User: My target is a LuxR family transcriptional regulator from unclassified Gemmatimonadota: MDRKAAIRQYKETPRTMGVAVLRNARNGKAFVFAGRDISSLINRNQAQLRLKGHSNRVLQEEWNTMGQECFTFEVVDTLTPPADAPAYDPTEDLKALEALWMEKLAPYEPAGYHRPPRIRG

My starting binder is a nanobody: QVQLVESGGGSVQAGGSLRLSCAASGYTSFTDLRAWFRQAPGKGDERVAVILGSFGSTNYADSVKGRFTISQDNAKNTVYLQMNSLKPEDTALYYCASLVGRPGNIYLFNWGQGTQVTVSS

In silico complex, binder last:
């Protein structure tokens, strides 16, 4: 594929904002994450795990010891910008959508990869 | 304290329509997200539709796209689900959720008890 054609195809492909879940099928633990380009964020998480550089220590250890074939990534929700709002900032909507999935899945230690929320500051 | 009450469920023939409502009491602040979920016998919960509070962005499960429409009336603290072209596989307990953000990335999540929808062949 011509490099200029590949760059043009990449730039013309819409980015999907959304929420994804990485699941360990062996123990049911989940890791929830959200972003403005969810496909790229999935690829980044997978690359970090393969290179032993993921910031979630427990997830990295289980990836290393149980094998990558135990893990799946799934886009569980998406966020489409409003058509008539050119100044749309998705930050708060993505946080709310991620919070929905955090509530539904409750992916906190020891049953998931996220630290429990602080009770008081 | 917030209470969510669903209404509008019932029995309908395939191809028919129903409109669900979910009214909230005790709200005094902006609701960041409202959603509809459903639980069919022998299946896990499915997120059917979500509407974000800021610009009204929506998303739907693939199984209901083009048939179901989520909407909200912020003045009445109510979310709606218009269900058209109903199929037997839409039979489920439908329940709503709301999410209100607080300082410190704390979210108050509320669930309704649900309303039964039964679609016969």
């Amino acid at each position: 594929m011509d490099r200029k054609a590949a760059i043009r195809q990449y730039k013309e492909t819409p980015r999907t904002m959304g929420v994804a879940v990485l699941r360990n099928a062996r123990n049911g633990k989940a890791f929830v994450f959200a972003g403005r380009d969810i496909s790229s964020l999935i690829n980044r998480n997978q690359a970090q795990l393969r290179l032993k550089g993921h910031s979630n220590r427990v997830l990295q250890e289980e990836w290393n010891t149980m094998g990558q074939e135990c893990f799946t990534f799934e886009v569980v929700d998406t966020l489409t910008p409003p058509a008539d709002a050119p100044a749309y900032d998705p930050t708060e909507d993505l946080k709310a959508l991620e919070a929905l999935w955090m509530e539904k899945l409750a992916p906190y230690e020891p049953a998931g990869y996220h630290r429990p929320p602080r009770i008081r500051g | 304290q917030v209470q969510l009450v669903e209404s509008g469920g019932g029995s309908v023939q395939a191809g028919g329509s129903l409109r669900l409502s979910c009214a909230a009491s005790g709200y005094t602040s902006f609701t960041d997200l409202r959603a509809w979920f459903r639980q069919a016998p022998g299946k896990g919960d499915e997120r059917v539709a979500v509407i974000l509070g800021s610009f009204g962005s929506t998303n739907y499960a693939d199984s209901v796209k083009g048939r179901f429409t989520i909407s909200q009336d912020n003045a009445k603290n109510t979310v709606y689900l218009q269900m058209n072209s109903l199929k037997p596989e839409d039979t489920a307990l439908y329940y709503c959720a709301s999410l209100v953000g607080r300082p410190g990335n704390i979210y108050l999540f509320n669930w309704g008890q649900g309303t039964q929808v039964t679609v016969s062949s």

How does it sit on the target?

Expert: The structures and effects on binding discussed here are all computed predictions, not measurements. Numbering is sequential along each chain, with no antibody scheme.

The binder's Leu33 in CDR1 and Leu99, Tyr107 and Phe109 in CDR3 cover a largely nonpolar helical surface around the target's Ala96, Leu97, Ala99 and Leu100. Framework residues Phe37 and Trp111 extend the contact along that helix, while the binder's Arg47 forms a salt bridge with the target's Asp77. CDR2 reaches the target loop running through Leu79, Pro82 and Tyr88.

User: The binder's Leu52 rests against the target's Leu79 and Asp93, and Asn59 hydrogen-bonds to the target's Asp77 and Thr78. Does Leu52 to Arg with Asn59 to Lys give the target a stronger partner?

Expert: No, a far weaker one is predicted, with no reliable placement. The long, charged side chains may disrupt both packing and hydrogen bonding. The starting design stays.

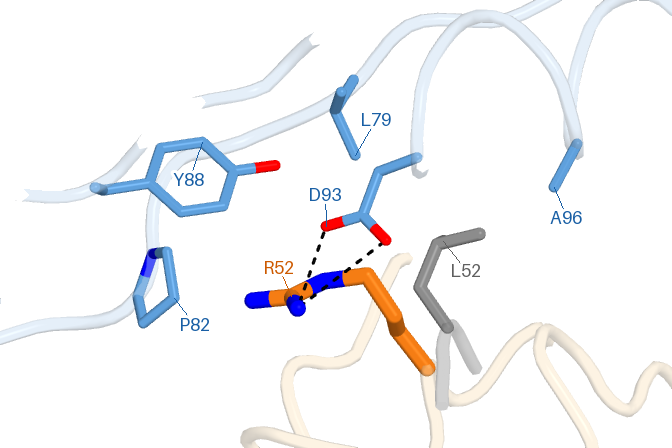
Leu52 to Arg near the target's Leu79 and Asp93, with the old side chain gray, the new one orange and target residues blue. Throughout, dashed lines are the polar contacts of just the one model drawn; the text follows the consensus of the predictions, so the two can differ.

User: The binder's Tyr107 touches the target's Lys95 and Ala99. Is a design with Tyr107 to Ile and Leu52 to Phe a stronger binder than the start?

Expert: Yes, it is predicted to be stronger, and both mutations carry forward. Phe52 keeps leucine's contacts and adds the target's Ala96 and Leu97, while Ile107 retains Ala99. The binder's Asp45 and Tyr95 also engage the target's Lys104. The ring may fill the space between loop and helix better, though neither mutation is tested alone.

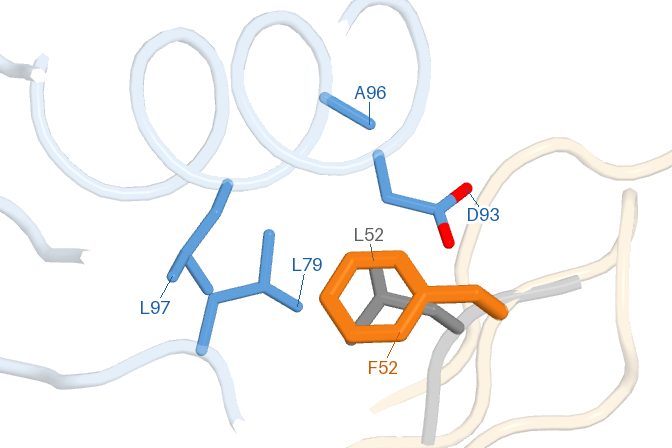
Leu52 to Phe beside the target's Leu79, Asp93, Ala96 and Leu97.

User: The binder's Leu99, like Phe52, touches the target's Ala96. Is Phe52 to Lys with Leu99 to His predicted to improve on the best design so far?

Expert: No, it is a large predicted step backward. No dependable pose emerges, plausibly because polar side chains suit this greasy surface poorly.

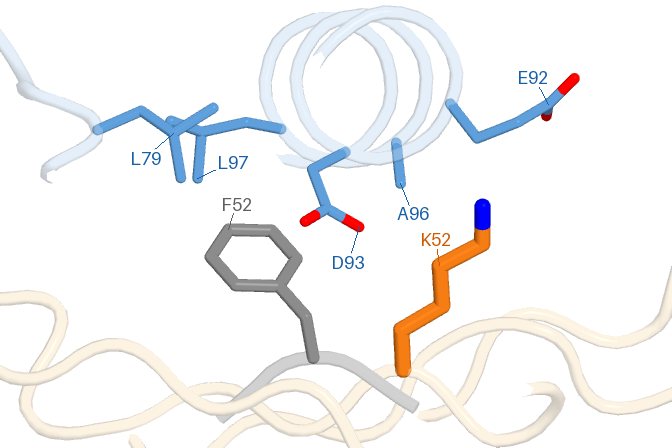
Phe52 to Lys near the target's Leu79, Asp93 and Leu97.

User: The binder's Phe109 lies against the target's Ala99, Leu100 and Glu103. Does Phe109 to Tyr with Phe52 to His make a stronger partner?

Expert: No, a much weaker one is expected, and its position on the target is uncertain. Both replacements keep a ring but add polar atoms, which may be costly to bury.

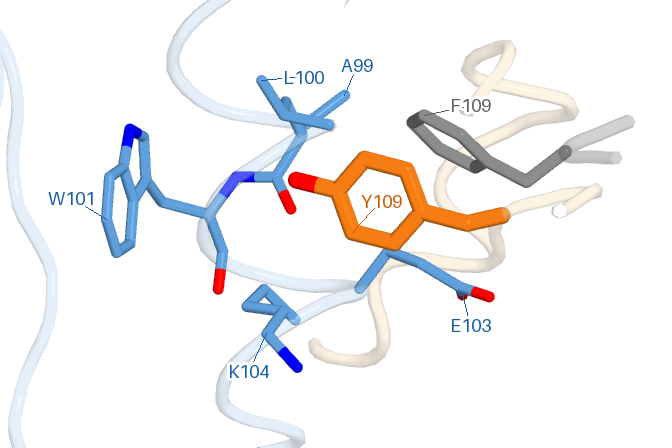
Phe109 to Tyr, overlaid on the earlier design's pose, near the target's Ala99, Leu100 and Glu103.

User: The binder's Arg102 forms a salt bridge with the target's Glu92, and Ile107 touches the target's Ala99. Is Arg102 to Leu with Ile107 to Tyr stronger?

Expert: No, it is modelled as weaker. Tyr107 still meets Ala99, but Leu102 makes no lasting contact. Losing the charge pair is a likely cause, although the mutations are not separated.

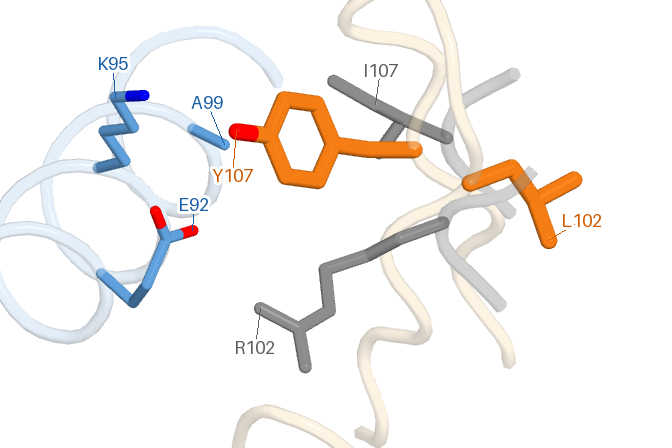
Ile107 to Tyr and Arg102 to Leu with the target's Glu92, Lys95 and Ala99.

User: The binder's Ser54 hydrogen-bonds to the target's Asp93, and Phe55 sits against the target's Pro82 and Tyr88. Would Ser54 to Arg with Phe55 to Tyr be an improvement?

Expert: Yes, an improvement is predicted, and this becomes the best design so far. Tyr55 keeps the same partners and Arg54 has no stable one, so the contacts do not explain the gain.

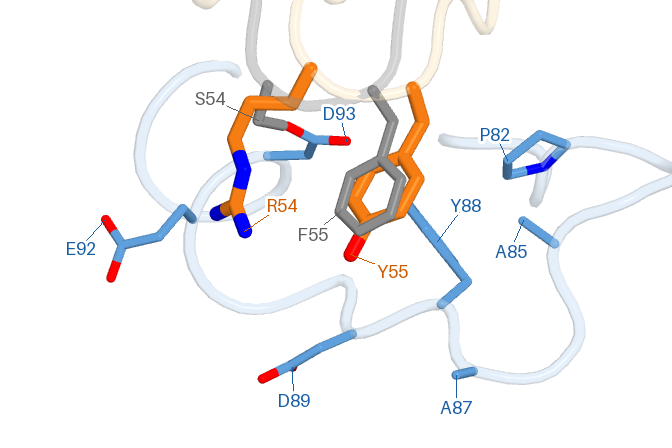
Phe55 to Tyr and Ser54 to Arg near the target's Pro82, Tyr88, Glu92 and Asp93.

User: With Tyr55 on that loop, the binder's Ile107 now touches the target's Lys95 and Ala99. Does Tyr55 to Ala with Ile107 to Phe give a stronger partner?

Expert: No, a weaker one is predicted. Ala55 still reaches Pro82 and Tyr88, and Phe107 adds the target's Ala96, but the binder's Arg102 loses its salt bridge. That loss, or alanine's smaller surface, may outweigh a new bridge from the binder's Arg54 to the target's Asp93.

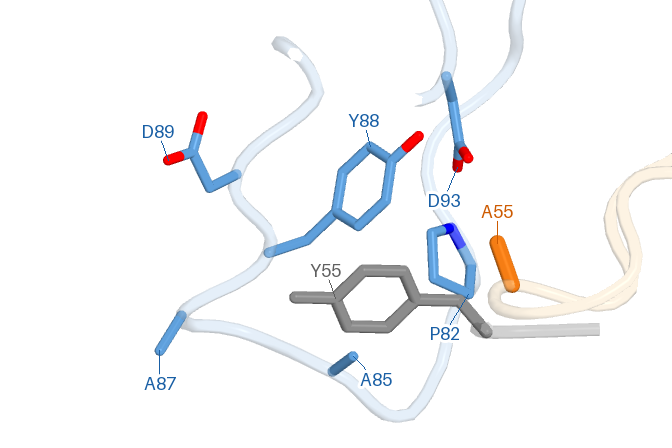
Tyr55 to Ala beside the target's Pro82 and Tyr88.

User: The binder's Ile106 contacts the target's Arg120. Is Ile106 to Gly, with neighboring Ile107 to Tyr, stronger than the best design so far?

Expert: No, computed binding is about equivalent, and neither mutation is kept. Gly106 loses Arg120, while Tyr107 covers the target's Lys95, Ala96 and Ala99. The changes may offset each other, or both may matter little.

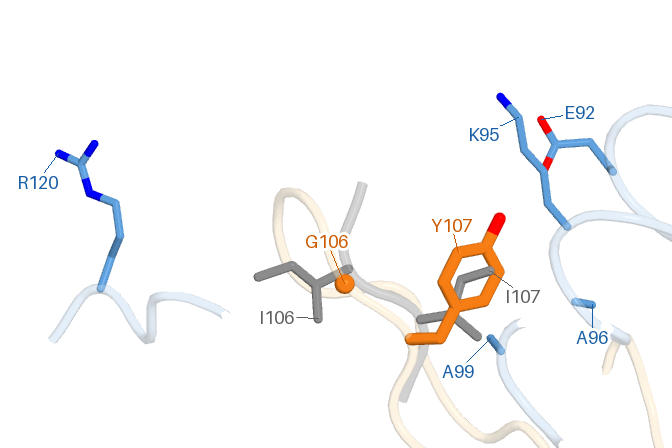
Ile107 to Tyr and Ile106 to Gly with the target's Lys95, Ala96, Ala99 and Arg120.

User: The binder's Arg34 has no consistent target contact. Would Arg34 to Asn be an improvement together with Ile106 to Lys, at the position touching Arg120?

Expert: Yes, it is a predicted improvement, and both mutations carry forward. Neither new residue touches the target steadily, though the binder's Arg102 gains a hydrogen bond to the backbone of the target's Glu92. The benefit may be indirect, perhaps through how CDR3 settles.

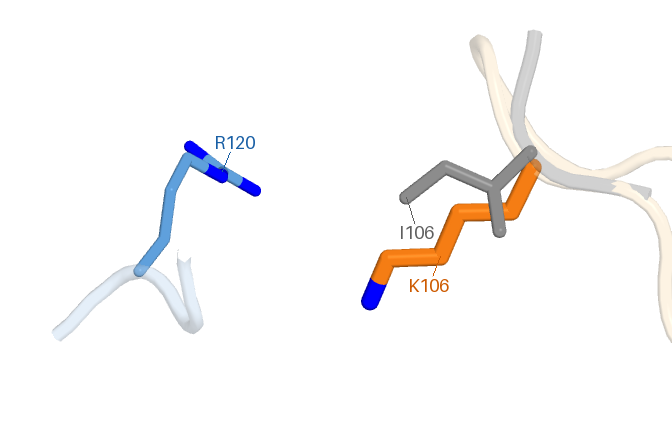
Ile106 to Lys with the target's Arg120.

User: The binder's Asp32 lies near the target's similarly charged Asp93, and Leu99 touches the target's Ala96. Does Asp32 to Ile with Leu99 to Val make a stronger partner?

Expert: No, a far weaker one is predicted. Ile32 only grazes Ala96, and Val99 meets the target's Leu100 instead. The binder's Phe52 loses the target's Leu97, and Arg102 loses its new hydrogen bond. Disturbed packing may cost more than relieving the repulsion gains.

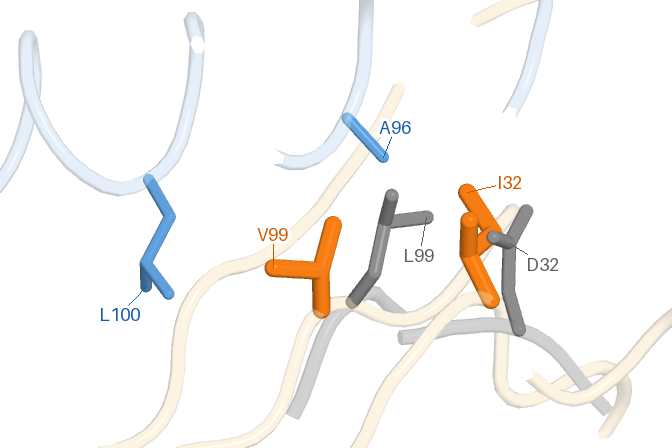
Leu99 to Val and Asp32 to Ile near the target's Ala96 and Leu100.

User: The binder's Arg54 now leans on the target's Glu92, while Phe109 still covers Ala99, Leu100 and Glu103. Is Arg54 to Tyr with Phe109 to Leu stronger?

Expert: No, it is expected to be much weaker. Tyr54 just brushes the target's Asp93, and Leu109 misses Ala99. Reduced helix coverage and the loss of a positive charge near acidic residues could both contribute.

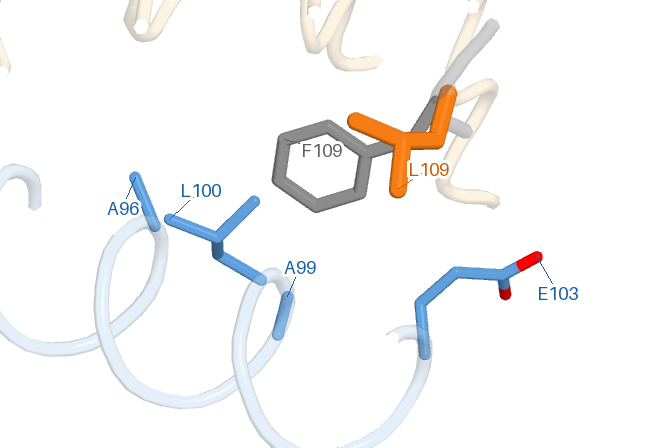
Phe109 to Leu beside the target's Ala99, Leu100 and Glu103.

User: The binder's Ser57 lightly touches the target's Leu79, Thr80 and Asp93, while Arg102 holds Glu92. Would Ser57 to Asp with Arg102 to Lys be an improvement?

Expert: No, the prediction is a large step backward. Asp57 meets the target's Pro82 but puts negative charge near Asp93, which probably repels it. Lys102 loses Glu92 despite staying positive, suggesting that arginine's reach and hydrogen-bonding geometry matter.

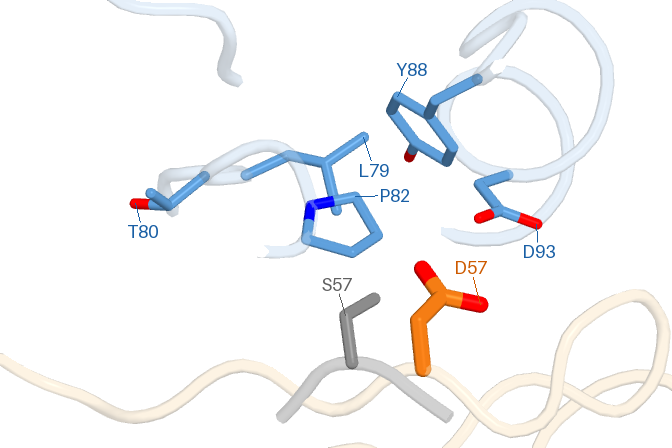
Ser57 to Asp near the target's Leu79, Thr80, Pro82 and Asp93.

User: The binder's Leu33 nestles against the target's Ala96 and Leu97, on the helix that Phe109 also covers. Does Leu33 to Ile with Phe109 to Ile give a stronger partner?

Expert: No, the modelled partner is far weaker. Ile33 keeps its contacts, but Ile109 loses the target's Ala99. Isoleucine branches close to the backbone, so it may fit poorly despite being hydrophobic.

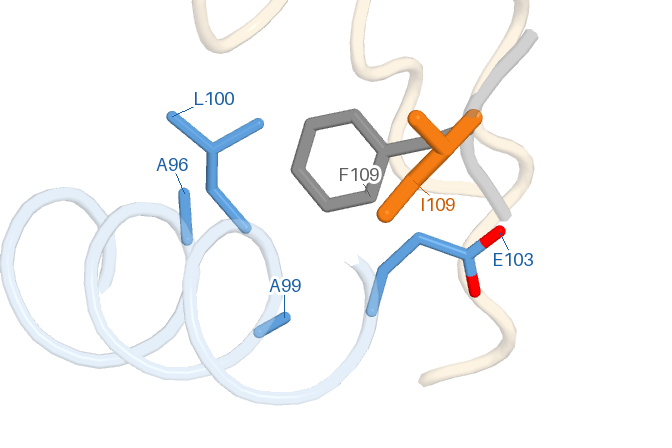
Phe109 to Ile with the target's Ala99, Leu100 and Glu103.

User: The binder's Phe52 now touches the target's Leu79, Asp93 and Leu97, sharing Leu97 with Leu33. Is Leu33 to Tyr with Phe52 to Leu stronger?

Expert: No, it is predicted to be far weaker, with no trustworthy pose. Leu52 is compatible with the starting pose, so crowding by Tyr33 is plausible, perhaps compounded by losing the phenylalanine ring.

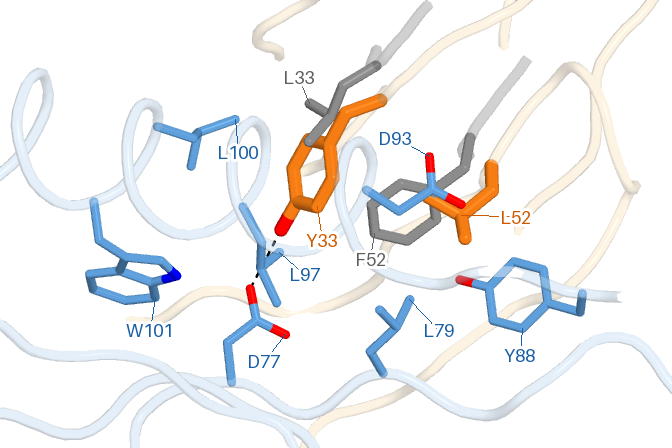
Leu33 to Tyr and Phe52 to Leu near the target's Leu79, Asp93, Leu97 and Leu100.

User: Would Phe52 to Asn at that same site be an improvement with Ile107 to Met, where the binder touches the target's Lys95 and Ala99?

Expert: No, computed binding falls sharply. Asn52 hydrogen-bonds to the target's Asp93 but gives up Leu79 and Leu97, while Met107 adds the target's Ala96. A hydrogen bond probably cannot replace the lost nonpolar packing.

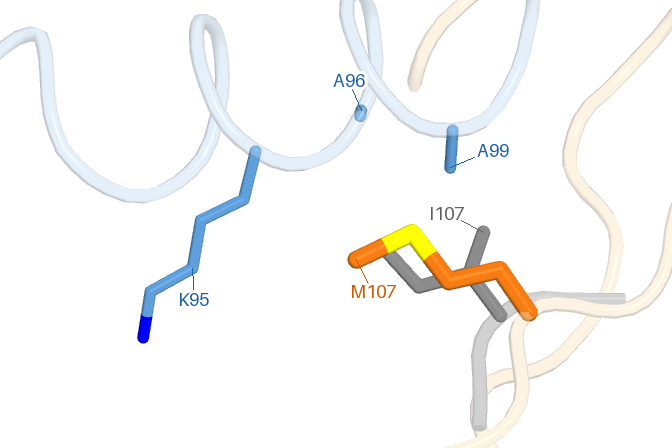
Ile107 to Met beside the target's Lys95, Ala96 and Ala99.

User: The binder's Leu33 and Arg102 still hold the target's Ala96, Leu97 and Glu92 between them. Does Leu33 to Val with Arg102 to Tyr make a stronger partner?

Expert: No, a much weaker one is predicted. Val33 reaches only Ala96, and Tyr102 finds no stable contact. Shorter reach and the missing salt bridge may each contribute.

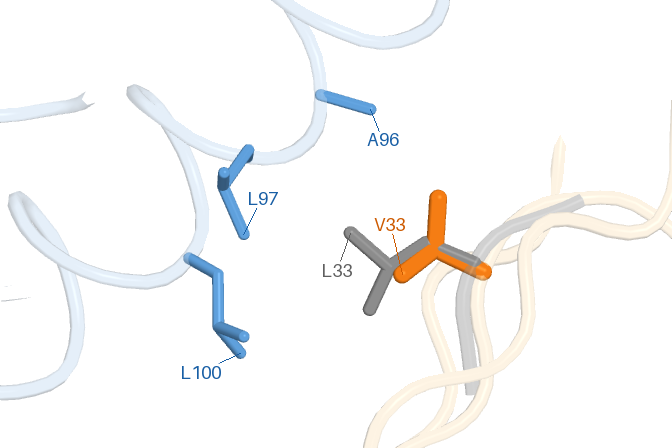
Leu33 to Val near the target's Ala96, Leu97 and Leu100.

User: Which design comes out best overall?

Expert: The one combining Arg34 to Asn, Leu52 to Phe, Ser54 to Arg, Phe55 to Tyr, Ile106 to Lys and Tyr107 to Ile. It is predicted to bind far better than the start, with a confidently modelled interface.

Its sequence is: QVQLVESGGGSVQAGGSLRLSCAASGYTSFTDLNAWFRQAPGKGDERVAVIFGRYGSTNYADSVKGRFTISQDNAKNTVYLQMNSLKPEDTALYYCASLVGRPGNKILFNWGQGTQVTVSS

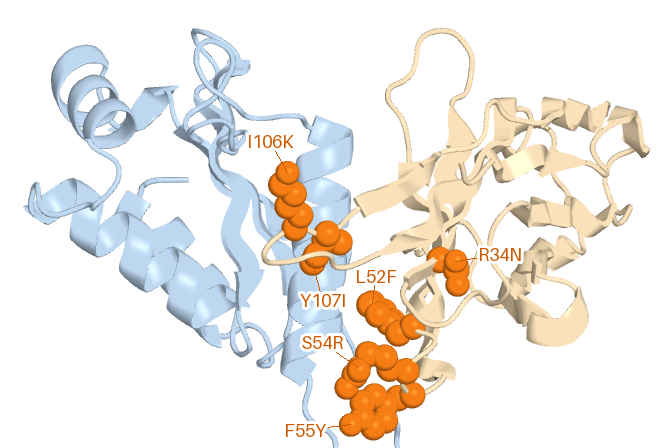
The whole final complex, with the target pale blue, the binder pale orange and side chains that differ from the start as orange spheres.

User: What does this target want from a binder?

Expert: The predictions favor closely fitted nonpolar side chains on its helix: the binder's Leu33 and Leu99 around the target's Ala96, Phe52 spanning the target's Leu79 and Leu97, and Phe109 over the target's Ala99 and Leu100. Around that core, they favor a ring at binder position 55 against the target's Pro82 and Tyr88, and Arg102 paired with the target's Glu92. The binder's Asp45, Arg47 and Asn59 supply polar contacts to the target's Lys104, Asp77 and Thr78, respectively. Binder positions 106 and 107 appear more tolerant.

Because the mutations come in pairs, these individual preferences are inferences. The predictions argue against polar residues at binder position 52, negative charge at 57, replacing Arg102, and reshaping Leu33, Leu99 or Phe109, even with similar side chains.